# Substitutions in an antibody Fv against an Alcaligenes DsrE/DsrF family protein

The starting design was an antibody Fv that sat across helices, strands and loops of its target, an intracellular sulfur oxidation DsrE/DsrF family protein from Alcaligenes. All structures and binding effects here were computed, so experiments might show something different.

Target sequence: MSTRVLLHAPTPDALERARSNARNLLKDIPDAQIRIIVNAQAVKTCIQGAEDECDTYTYLCPNTLRNQALQAPERFQTLGQGAITALVQLQAENWLYIRA

Starting design: VH: QVQLVESGGGVVRPGRSLRLSCAASGFTFKFKAMNWVRQAPGKGLEWVAYISFNGRVKYYRDSVKGRFTISRDDSKNTLYLQMNSLRTEDTAVYYCARQPPRSTDPKNGENFRIVWGLGTTVTVSS VL: DIVMTQSPLSLSVTPGEPASISCRSSQSVYKFLGHDYLDWYLQKPGHSPQLLIYLVSNRASGVPDRFSGSGSGTEYTLKISRVEAEDVGVYYCMQDDDFLLTFGQGTKLEIK

Predicted structure:
Amino acid sequence: MSTRVLLHAPTPDALERARSNARNLLKDIPDAQIRIIVNAQAVKTCIQGAEDECDTYTYLCPNTLRNQALQAPERFQTLGQGAITALVQLQAENWLYIRA
Amino acid sequence: QVQLVESGGGVVRPGRSLRLSCAASGFTFKFKAMNWVRQAPGKGLEWVAYISFNGRVKYYRDSVKGRFTISRDDSKNTLYLQMNSLRTEDTAVYYCARQPPRSTDPKNGENFRIVWGLGTTVTVSS
Amino acid sequence: DIVMTQSPLSLSVTPGEPASISCRSSQSVYKFLGHDYLDWYLQKPGHSPQLLIYLVSNRASGVPDRFSGSGSGTEYTLKISRVEAEDVGVYYCMQDDDFLLTFGQGTKLEIK
């Protein structure tokens, strides 16, 4: 079974650490399933920043997008529920949680 | 405007090689995992090979392992399939296929859609 | 490796009558946030496959409501309440496990 990891990024600094952690983890475990979960202040930074290779597995909180009137570029994924709810449910589905 | 166009198919004898190309446009190719899927005449869809977005993870169906190599060139937005030691059972239409996004929002079905190319025909016969 | 087994492999249906296609997996289908990643595709003659149903039961855009999907775990069903001539083609169930796409054998639907 592949390793399942959540990297939670609620701040701009956490977003940068999550990206670095994801790249390092994929170097060590190339078939790890990684989800970067972005909410709060990190959402705007994520969307307005430069493209990153991690974007394809980066999930943006829909509540934050709606509250800030932002639209996620196609390269990102959006959650079907709020980020905290998704994080709780995913941990119950045996995803490892790491606050970046 | 999302489009995948395969080329490089043809008729070859068993034991020969072919290289398939798939030109991608209308999306950011370097962020997407890609697949080759084939369909023999009158048969079902059969997954052939997978390559991750960064090219570090590759998987092959057992019957092609060691003979086929999937690769990508992100600077050219192109996916490749090198097919060596071709056999008559490799005869098929080969599709380039973009891995669906990993959305959790069921409200938009486009987030779950495989994007298929037009296909290119490979015929291996004596 | 997961194996997807469809039944029947061929159907011949009188227009206006229902049809049912079964898909059984050799192990539990990939699940993410409570959703089973089990989809149905229709390949019409001469065309590439088109998404019909995603996440077990959600119809893709433009798919008529006579199509419905159900199931969980290892058993899934596609139903067509009233078959029409435009429904002719080969139906595939497919699992997406975050890496691999695994197709069933296909079920060919024809009109009597």

Residues are numbered sequentially along each chain, not by an antibody scheme.

Heavy Phe31 lay against target Glu51, Asp52, Glu53 and Arg75, while CDR-H3 reached target Tyr59 and Gly80. Light Phe32 nestled among target Arg35, Tyr59, Leu90 and Trp95, and light Leu33 rested on the helix carrying Leu90. Target Arg35 formed a salt bridge with light Asp98 but also had the positive charge of heavy Arg102 nearby.

## Variant 1: heavy F112K

Heavy F112K was predicted to be harmless but no real help, so the starting design remained the incumbent, the best so far. Neither side chain made a lasting target contact, which probably explains the indifference, although heavy Phe31 lost touch with target Arg75.

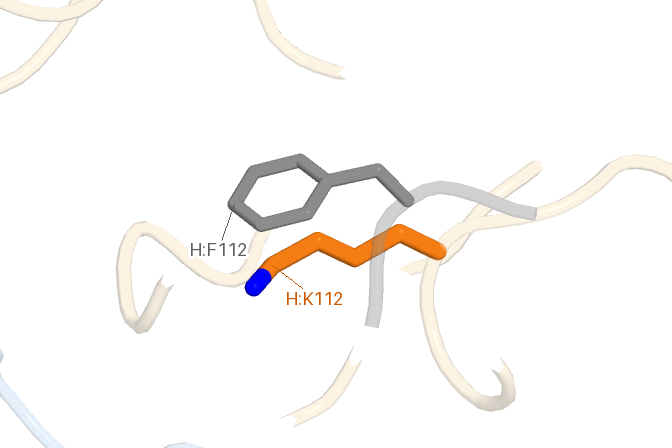
Heavy F112K is shown with the old side chain gray and the new one orange, with no target residue (blue in other close-ups) near enough to draw. These views use one predicted model apiece and draw its polar contacts as dashes; a bond that most other predictions lack is treated as absent in the text.

## Variant 2: heavy R102L, light D98E

Heavy R102L with light D98E was predicted to bind better and became the incumbent. Heavy Leu102 kept the backbone hydrogen bond to target Tyr59 while removing a positive charge beside target Arg35. Light Glu98 preserved the salt bridge to that arginine. Reduced repulsion is a plausible explanation, but neither substitution was tested alone.

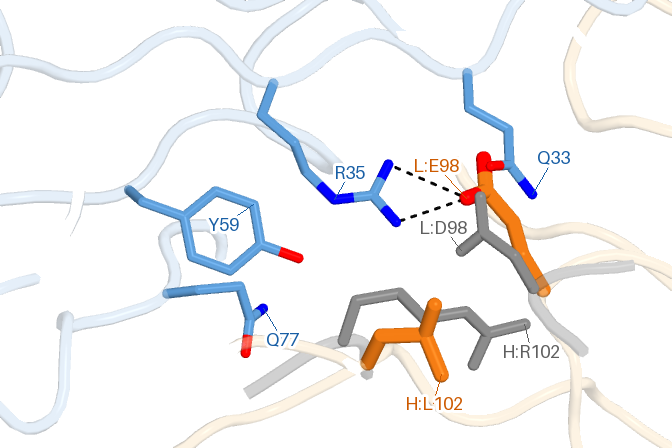
Heavy R102L and light D98E appear with target Gln33, Arg35, Tyr59 and Gln77.

## Variant 3: heavy F31Y, heavy N111V, light F32S

The combination of heavy F31Y, heavy N111V and light F32S scored far below the incumbent. No reliable binding pose emerged. Heavy Asn111 had only grazed target Gln77, whereas both phenylalanines had been well packed. A small, polar serine may have been a poor partner for target Leu90 and Trp95.

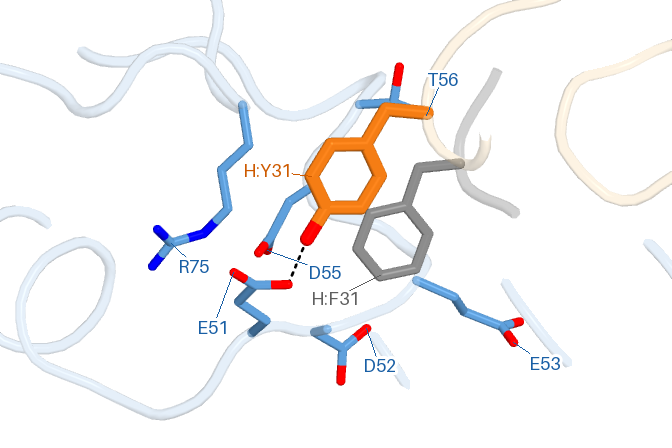
Heavy F31Y is shown near target Glu51, Asp52, Glu53 and Thr56.

## Variant 4: heavy F31W, heavy D105W, light E98L

Together, heavy F31W, heavy D105W and light E98L were predicted to be very harmful. The Fv could not be placed with confidence, leaving only the old contacts as clues. Leucine could not retain the salt bridge to target Arg35, and the tryptophans added bulk near target Glu51 and Thr78.

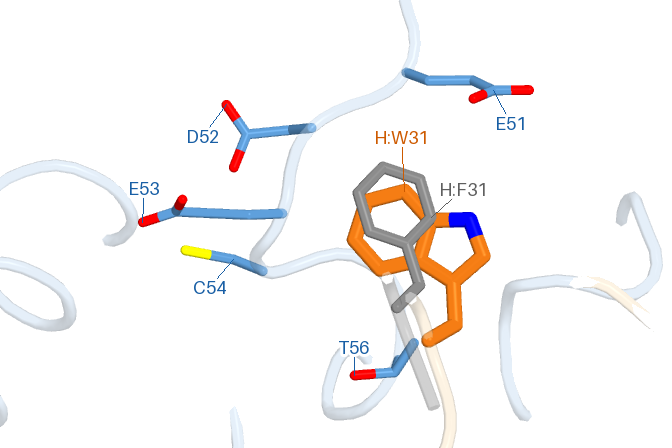
Heavy F31W sits beside target Glu51, Asp52, Glu53, Cys54 and Thr56.

## Variant 5: light F32R, light D97R

With light F32R and D97R, the Fv was predicted to bind far more weakly. Its pose was uncertain. Light Phe32 had leaned on target Arg35, and light Asp97 had brushed target Gln33, so the new arginines may have brought repulsion to an already positive spot.

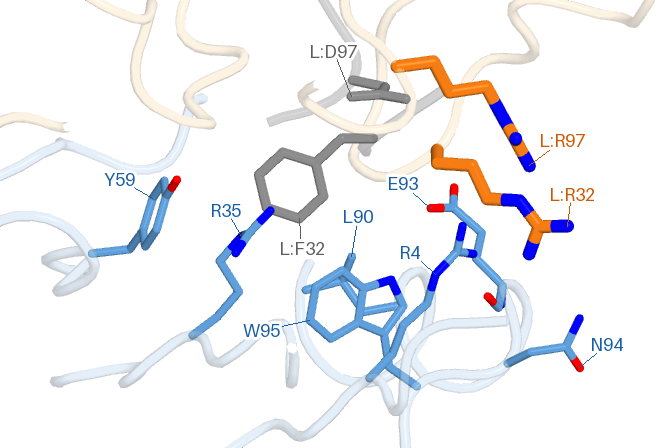
Light F32R and D97R are laid onto the earlier pose, near target Arg35, Tyr59, Leu90 and Trp95.

## Variant 6: light Y30V, F32Y, L33I

The predicted effect of light Y30V, F32Y and L33I was strongly negative. There was no trustworthy pose to inspect. Valine lacked the hydroxyl with which light Tyr30 could hydrogen-bond to target Arg35, while the other substitutions put a hydroxyl and a differently branched side chain near target Leu90. Any of these could have mattered.

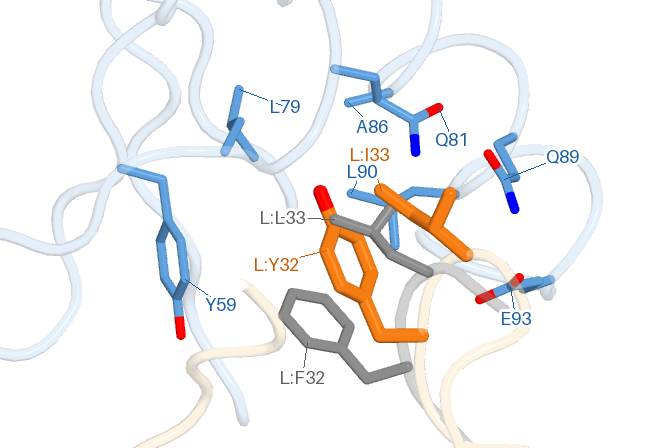
Light L33I and F32Y are overlaid on the earlier pose, with target Tyr59, Ala86, Leu90 and Glu93.

## Variant 7: heavy P101Y

Heavy P101Y alone was predicted to bind much worse. The proline had rested against target Gln77, and the tyrosine variant found no convincing pose. In this loop sequence, exchanging a compact, rigid residue for a large aromatic one may have disturbed the shape of CDR-H3.

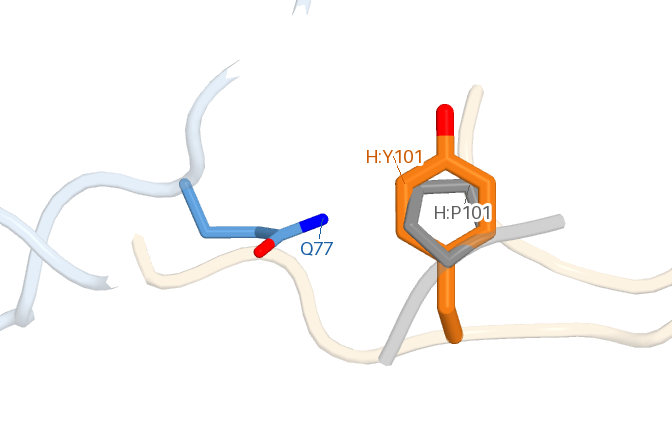
Heavy P101Y is drawn with target Gln77.

## Variant 8: heavy P101Y, L102P, N108Q

Heavy P101Y, L102P and N108Q scored above the incumbent, and all three were carried forward. Heavy Tyr101 lay against target Thr56, and the backbone of heavy Pro102 hydrogen-bonded to target Gln77 as well as Tyr59. Heavy Gln108 formed hydrogen bonds with target Thr78, where the shorter asparagine had made no stable contact. Heavy Thr28 and Lys32 also gained packing against target Glu51 and Thr56, respectively.

Since P101Y alone had scored so poorly, its companions evidently compensated, perhaps by restoring loop rigidity or adding an anchor.

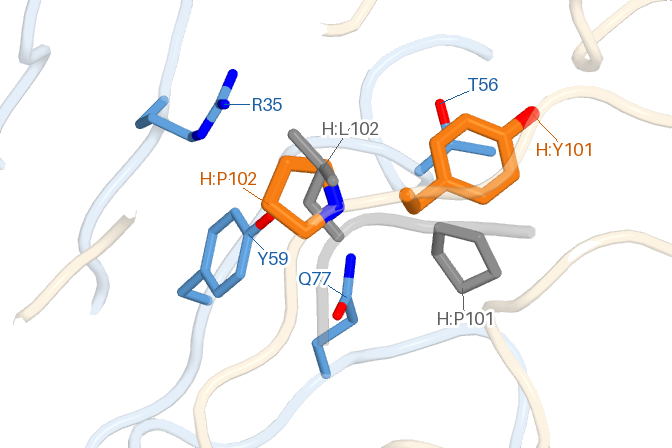
Heavy L102P and P101Y appear with target Arg35, Thr56, Tyr59 and Gln77.

## Variant 9: heavy F112L, light L33M

Pairing heavy F112L with light L33M was predicted to be very harmful. No dependable pose resulted. Heavy Phe112 by now lay against target Gln77, and light Leu33 against target Ala86, Gln89 and Leu90. Both replacements were hydrophobic, suggesting that shape mattered at one or both sites.

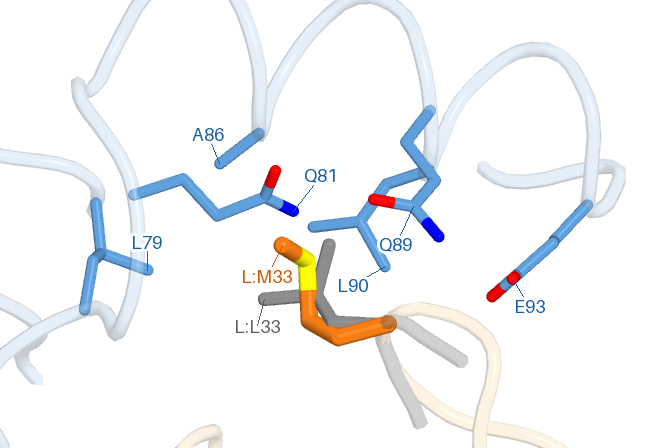
Light L33M is shown with target Ala86, Gln89, Leu90 and Glu93.

## Variant 10: heavy S103A, light F32T

The variant carrying heavy S103A and light F32T was predicted to bind more weakly. Alanine gave up the serine's hydrogen bond to target Gln77. Threonine hydrogen-bonded to target Arg35 and Glu93 but lost the ring's packing against target Arg35, Tyr59, Leu90 and Trp95. The new polar contacts apparently did not cover the combined losses.

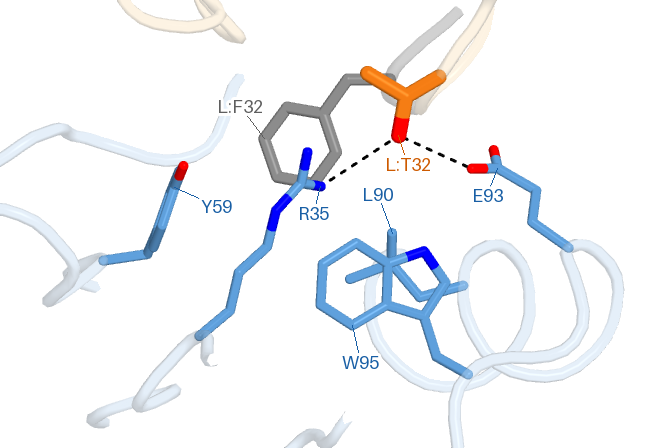
Light F32T is drawn among target Arg35, Tyr59, Leu90, Glu93 and Trp95.

## Variant 11: heavy D105N

Heavy D105N was predicted to be helpful and joined the incumbent. Aspartate had skimmed target Thr78, and asparagine skimmed both Thr78 and Leu79. Such faint contacts did not explain the gain, though a neutral amide may be cheaper to withdraw from water than a carboxylate.

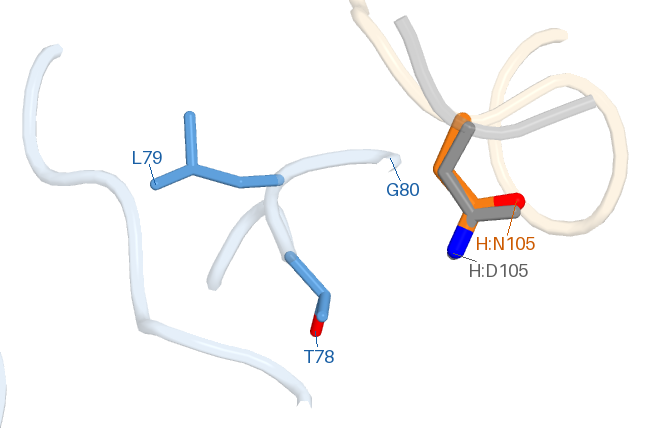
Heavy D105N lies near target Thr78, Leu79 and Gly80.

## Variant 12: heavy N105D, heavy Q108N, light F99R

Heavy N105D, heavy Q108N and light F99R together scored far below the incumbent. The first reversed the preceding gain, and the second removed hydrogen bonds to target Phe76 and Thr78. Light Arg99 only brushed target Asp31 and Gln33, against which phenylalanine had packed. Their shares of the drop could not be separated.

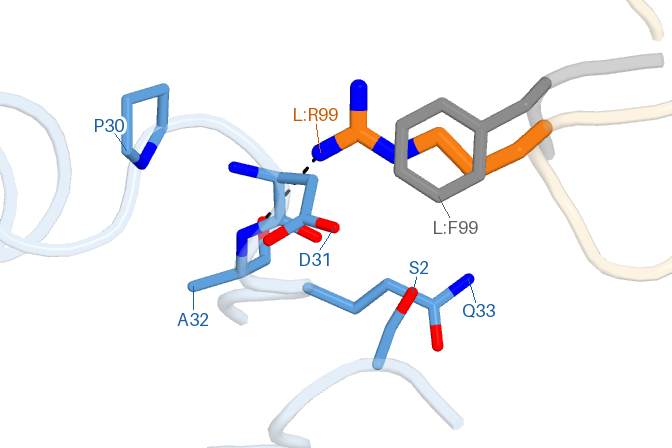
Light F99R appears with target Pro30, Asp31, Ala32 and Gln33.

## Variant 13: light K31I

For light K31I, the predicted effect was negative. A marginal contact with target Arg4 gave way to an equally marginal one with target Glu93, which explained little. This peripheral position may simply have suited a polar side chain.

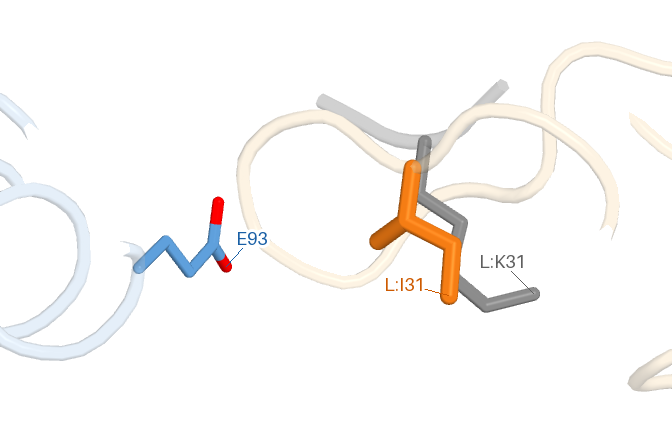
Light K31I is shown beside target Glu93.

## Variant 14: heavy Q108Y, light E98T

Combining heavy Q108Y and light E98T gave an Fv predicted to bind much worse. Tyrosine leaned on target Glu74 in place of glutamine's hydrogen bonds to target Phe76 and Thr78. Threonine still touched target Gln33 but could not form the salt bridge with target Arg35. Each chain thus lost a polar anchor, and either loss could have been costly.

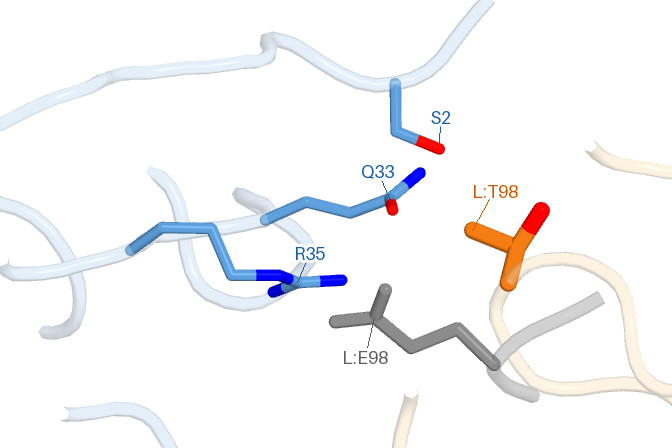
Light E98T is drawn with target Ser2, Gln33 and Arg35.

## Variant 15: heavy P100D

Heavy P100D scored below the incumbent. Neither residue consistently touched the target, yet contacts shifted elsewhere: heavy Phe53 and Tyr101 picked up target Tyr57, while heavy Lys32 lost target Thr56 and light Phe99 lost target Asp31. The proline may have acted indirectly by shaping CDR-H3.

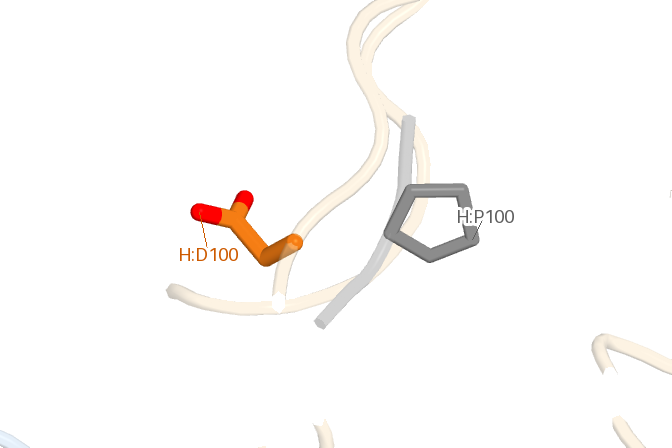
Heavy P100D is shown with no target residue close enough to draw.

## Variant 16: heavy F31S, P102M

Heavy F31S plus P102M had a strongly negative predicted effect. The complex could not be modelled reliably. Serine removed the ring that had covered target Glu51, Asp52 and Glu53, and methionine may have loosened the backbone that had bonded to target Tyr59 and Gln77.

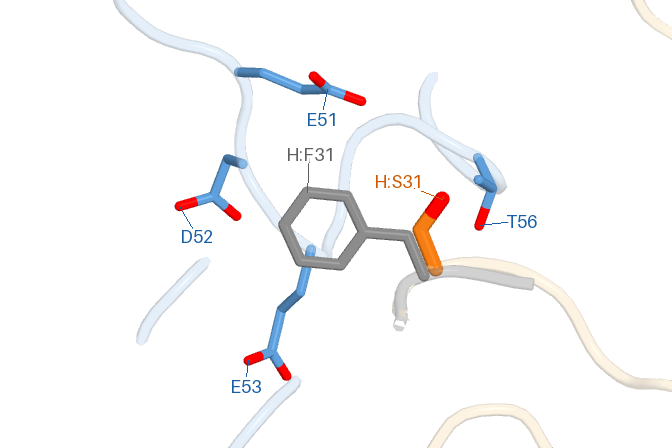
Heavy F31S is laid onto the earlier pose, beside target Glu51, Asp52, Glu53 and Thr56.

## Variant 17: heavy Y101R, light Y37L

With heavy Y101R and light Y37L, the Fv was predicted to bind more tightly and became the incumbent. Heavy Arg101 replaced packing against target Thr56 with a hydrogen bond to its backbone, despite lying near positively charged target Arg35. Light position 37 had no persistent contact before or after.

Elsewhere, heavy Gln108 settled against target Gln77 and Thr78, and light Tyr30 hydrogen-bonded to target Gln33, while heavy Arg56 and Thr104 lost contacts. The gain could have come from either substitution, possibly through this rearrangement.

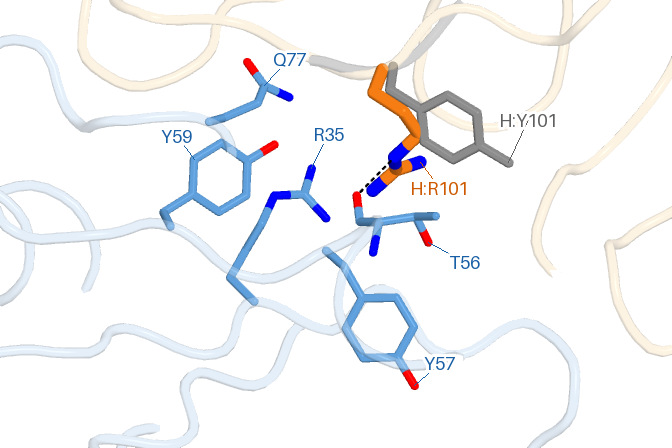
Heavy Y101R appears with target Arg35, Thr56, Tyr57, Tyr59 and Gln77.

## Variant 18: heavy F112K

On this incumbent, heavy F112K was predicted to be very harmful. The phenylalanine had been lying against target Arg75 and Gln77. Lysine kept the Gln77 contact and bonded to the backbone of target Glu74 and Phe76, but heavy Gln108 lost its own bond to Phe76, and light Tyr30 lost its bond to target Arg35. A substitution that had been neutral in variant 1 was now costly, probably because the ring had become part of the interface.

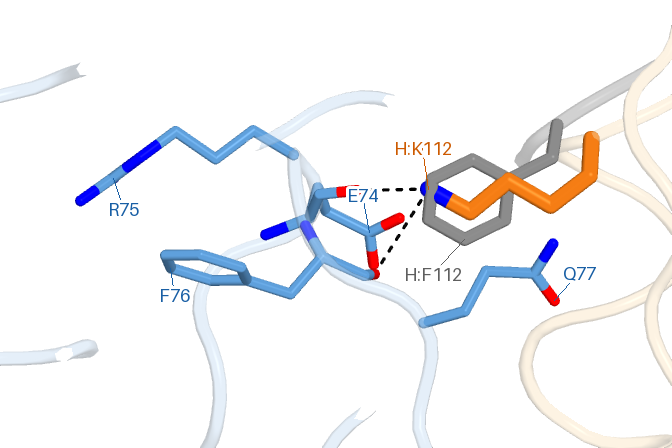
Heavy F112K is shown with target Glu74, Arg75, Phe76 and Gln77.

## The resulting design and what the target wants

Variant 17 was the best overall, scoring far above the start with a confidently predicted interface. It carried heavy P101R, R102P, D105N and N108Q, plus light Y37L and D98E.

Final design: VH: QVQLVESGGGVVRPGRSLRLSCAASGFTFKFKAMNWVRQAPGKGLEWVAYISFNGRVKYYRDSVKGRFTISRDDSKNTLYLQMNSLRTEDTAVYYCARQPRPSTNPKQGENFRIVWGLGTTVTVSS VL: DIVMTQSPLSLSVTPGEPASISCRSSQSVYKFLGHDLLDWYLQKPGHSPQLLIYLVSNRASGVPDRFSGSGSGTEYTLKISRVEAEDVGVYYCMQDDEFLLTFGQGTKLEIK

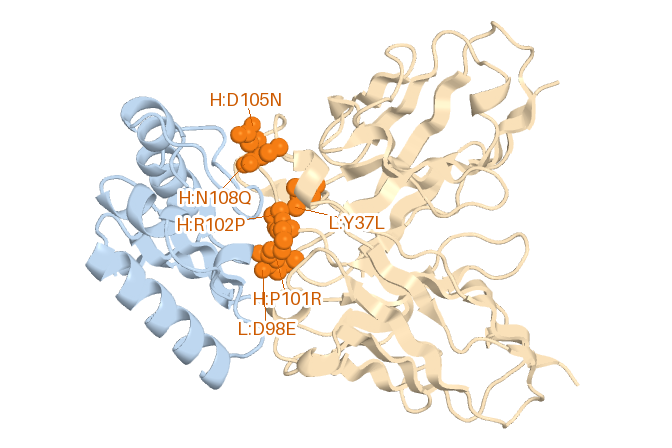
The whole final complex is shown with the target pale blue, the binder pale orange and side chains that differ from the start as orange spheres.

On the light chain, the predictions favored Phe32 in the patch around target Tyr59, Leu90 and Trp95, Leu33 against the adjoining helix, and Phe99 against target Asp31. Target Arg35 was best served by an acid at light 98 and a hydrogen bond from light Tyr30.

On the heavy chain, they favored Phe31 over the target's acidic stretch from Glu51 to Glu53, and a CDR-H3 fitted to target Arg75 through Gly80. That meant prolines at heavy 100 and 102, hydrogen-bonding residues at 101, 103, 104 and 108, a neutral amide at 105, and phenylalanine at 112 once it reached the target. Many of these preferences rested on grouped substitutions or on contacts alone, and remain tentative.

The predictions argued against replacing the packed phenylalanines, even with other aromatics, and against giving up the salt bridge or the reach of heavy Gln108. Positive charge near target Arg35 called for caution, although it was accommodated at heavy 101, where arginine also made a hydrogen bond.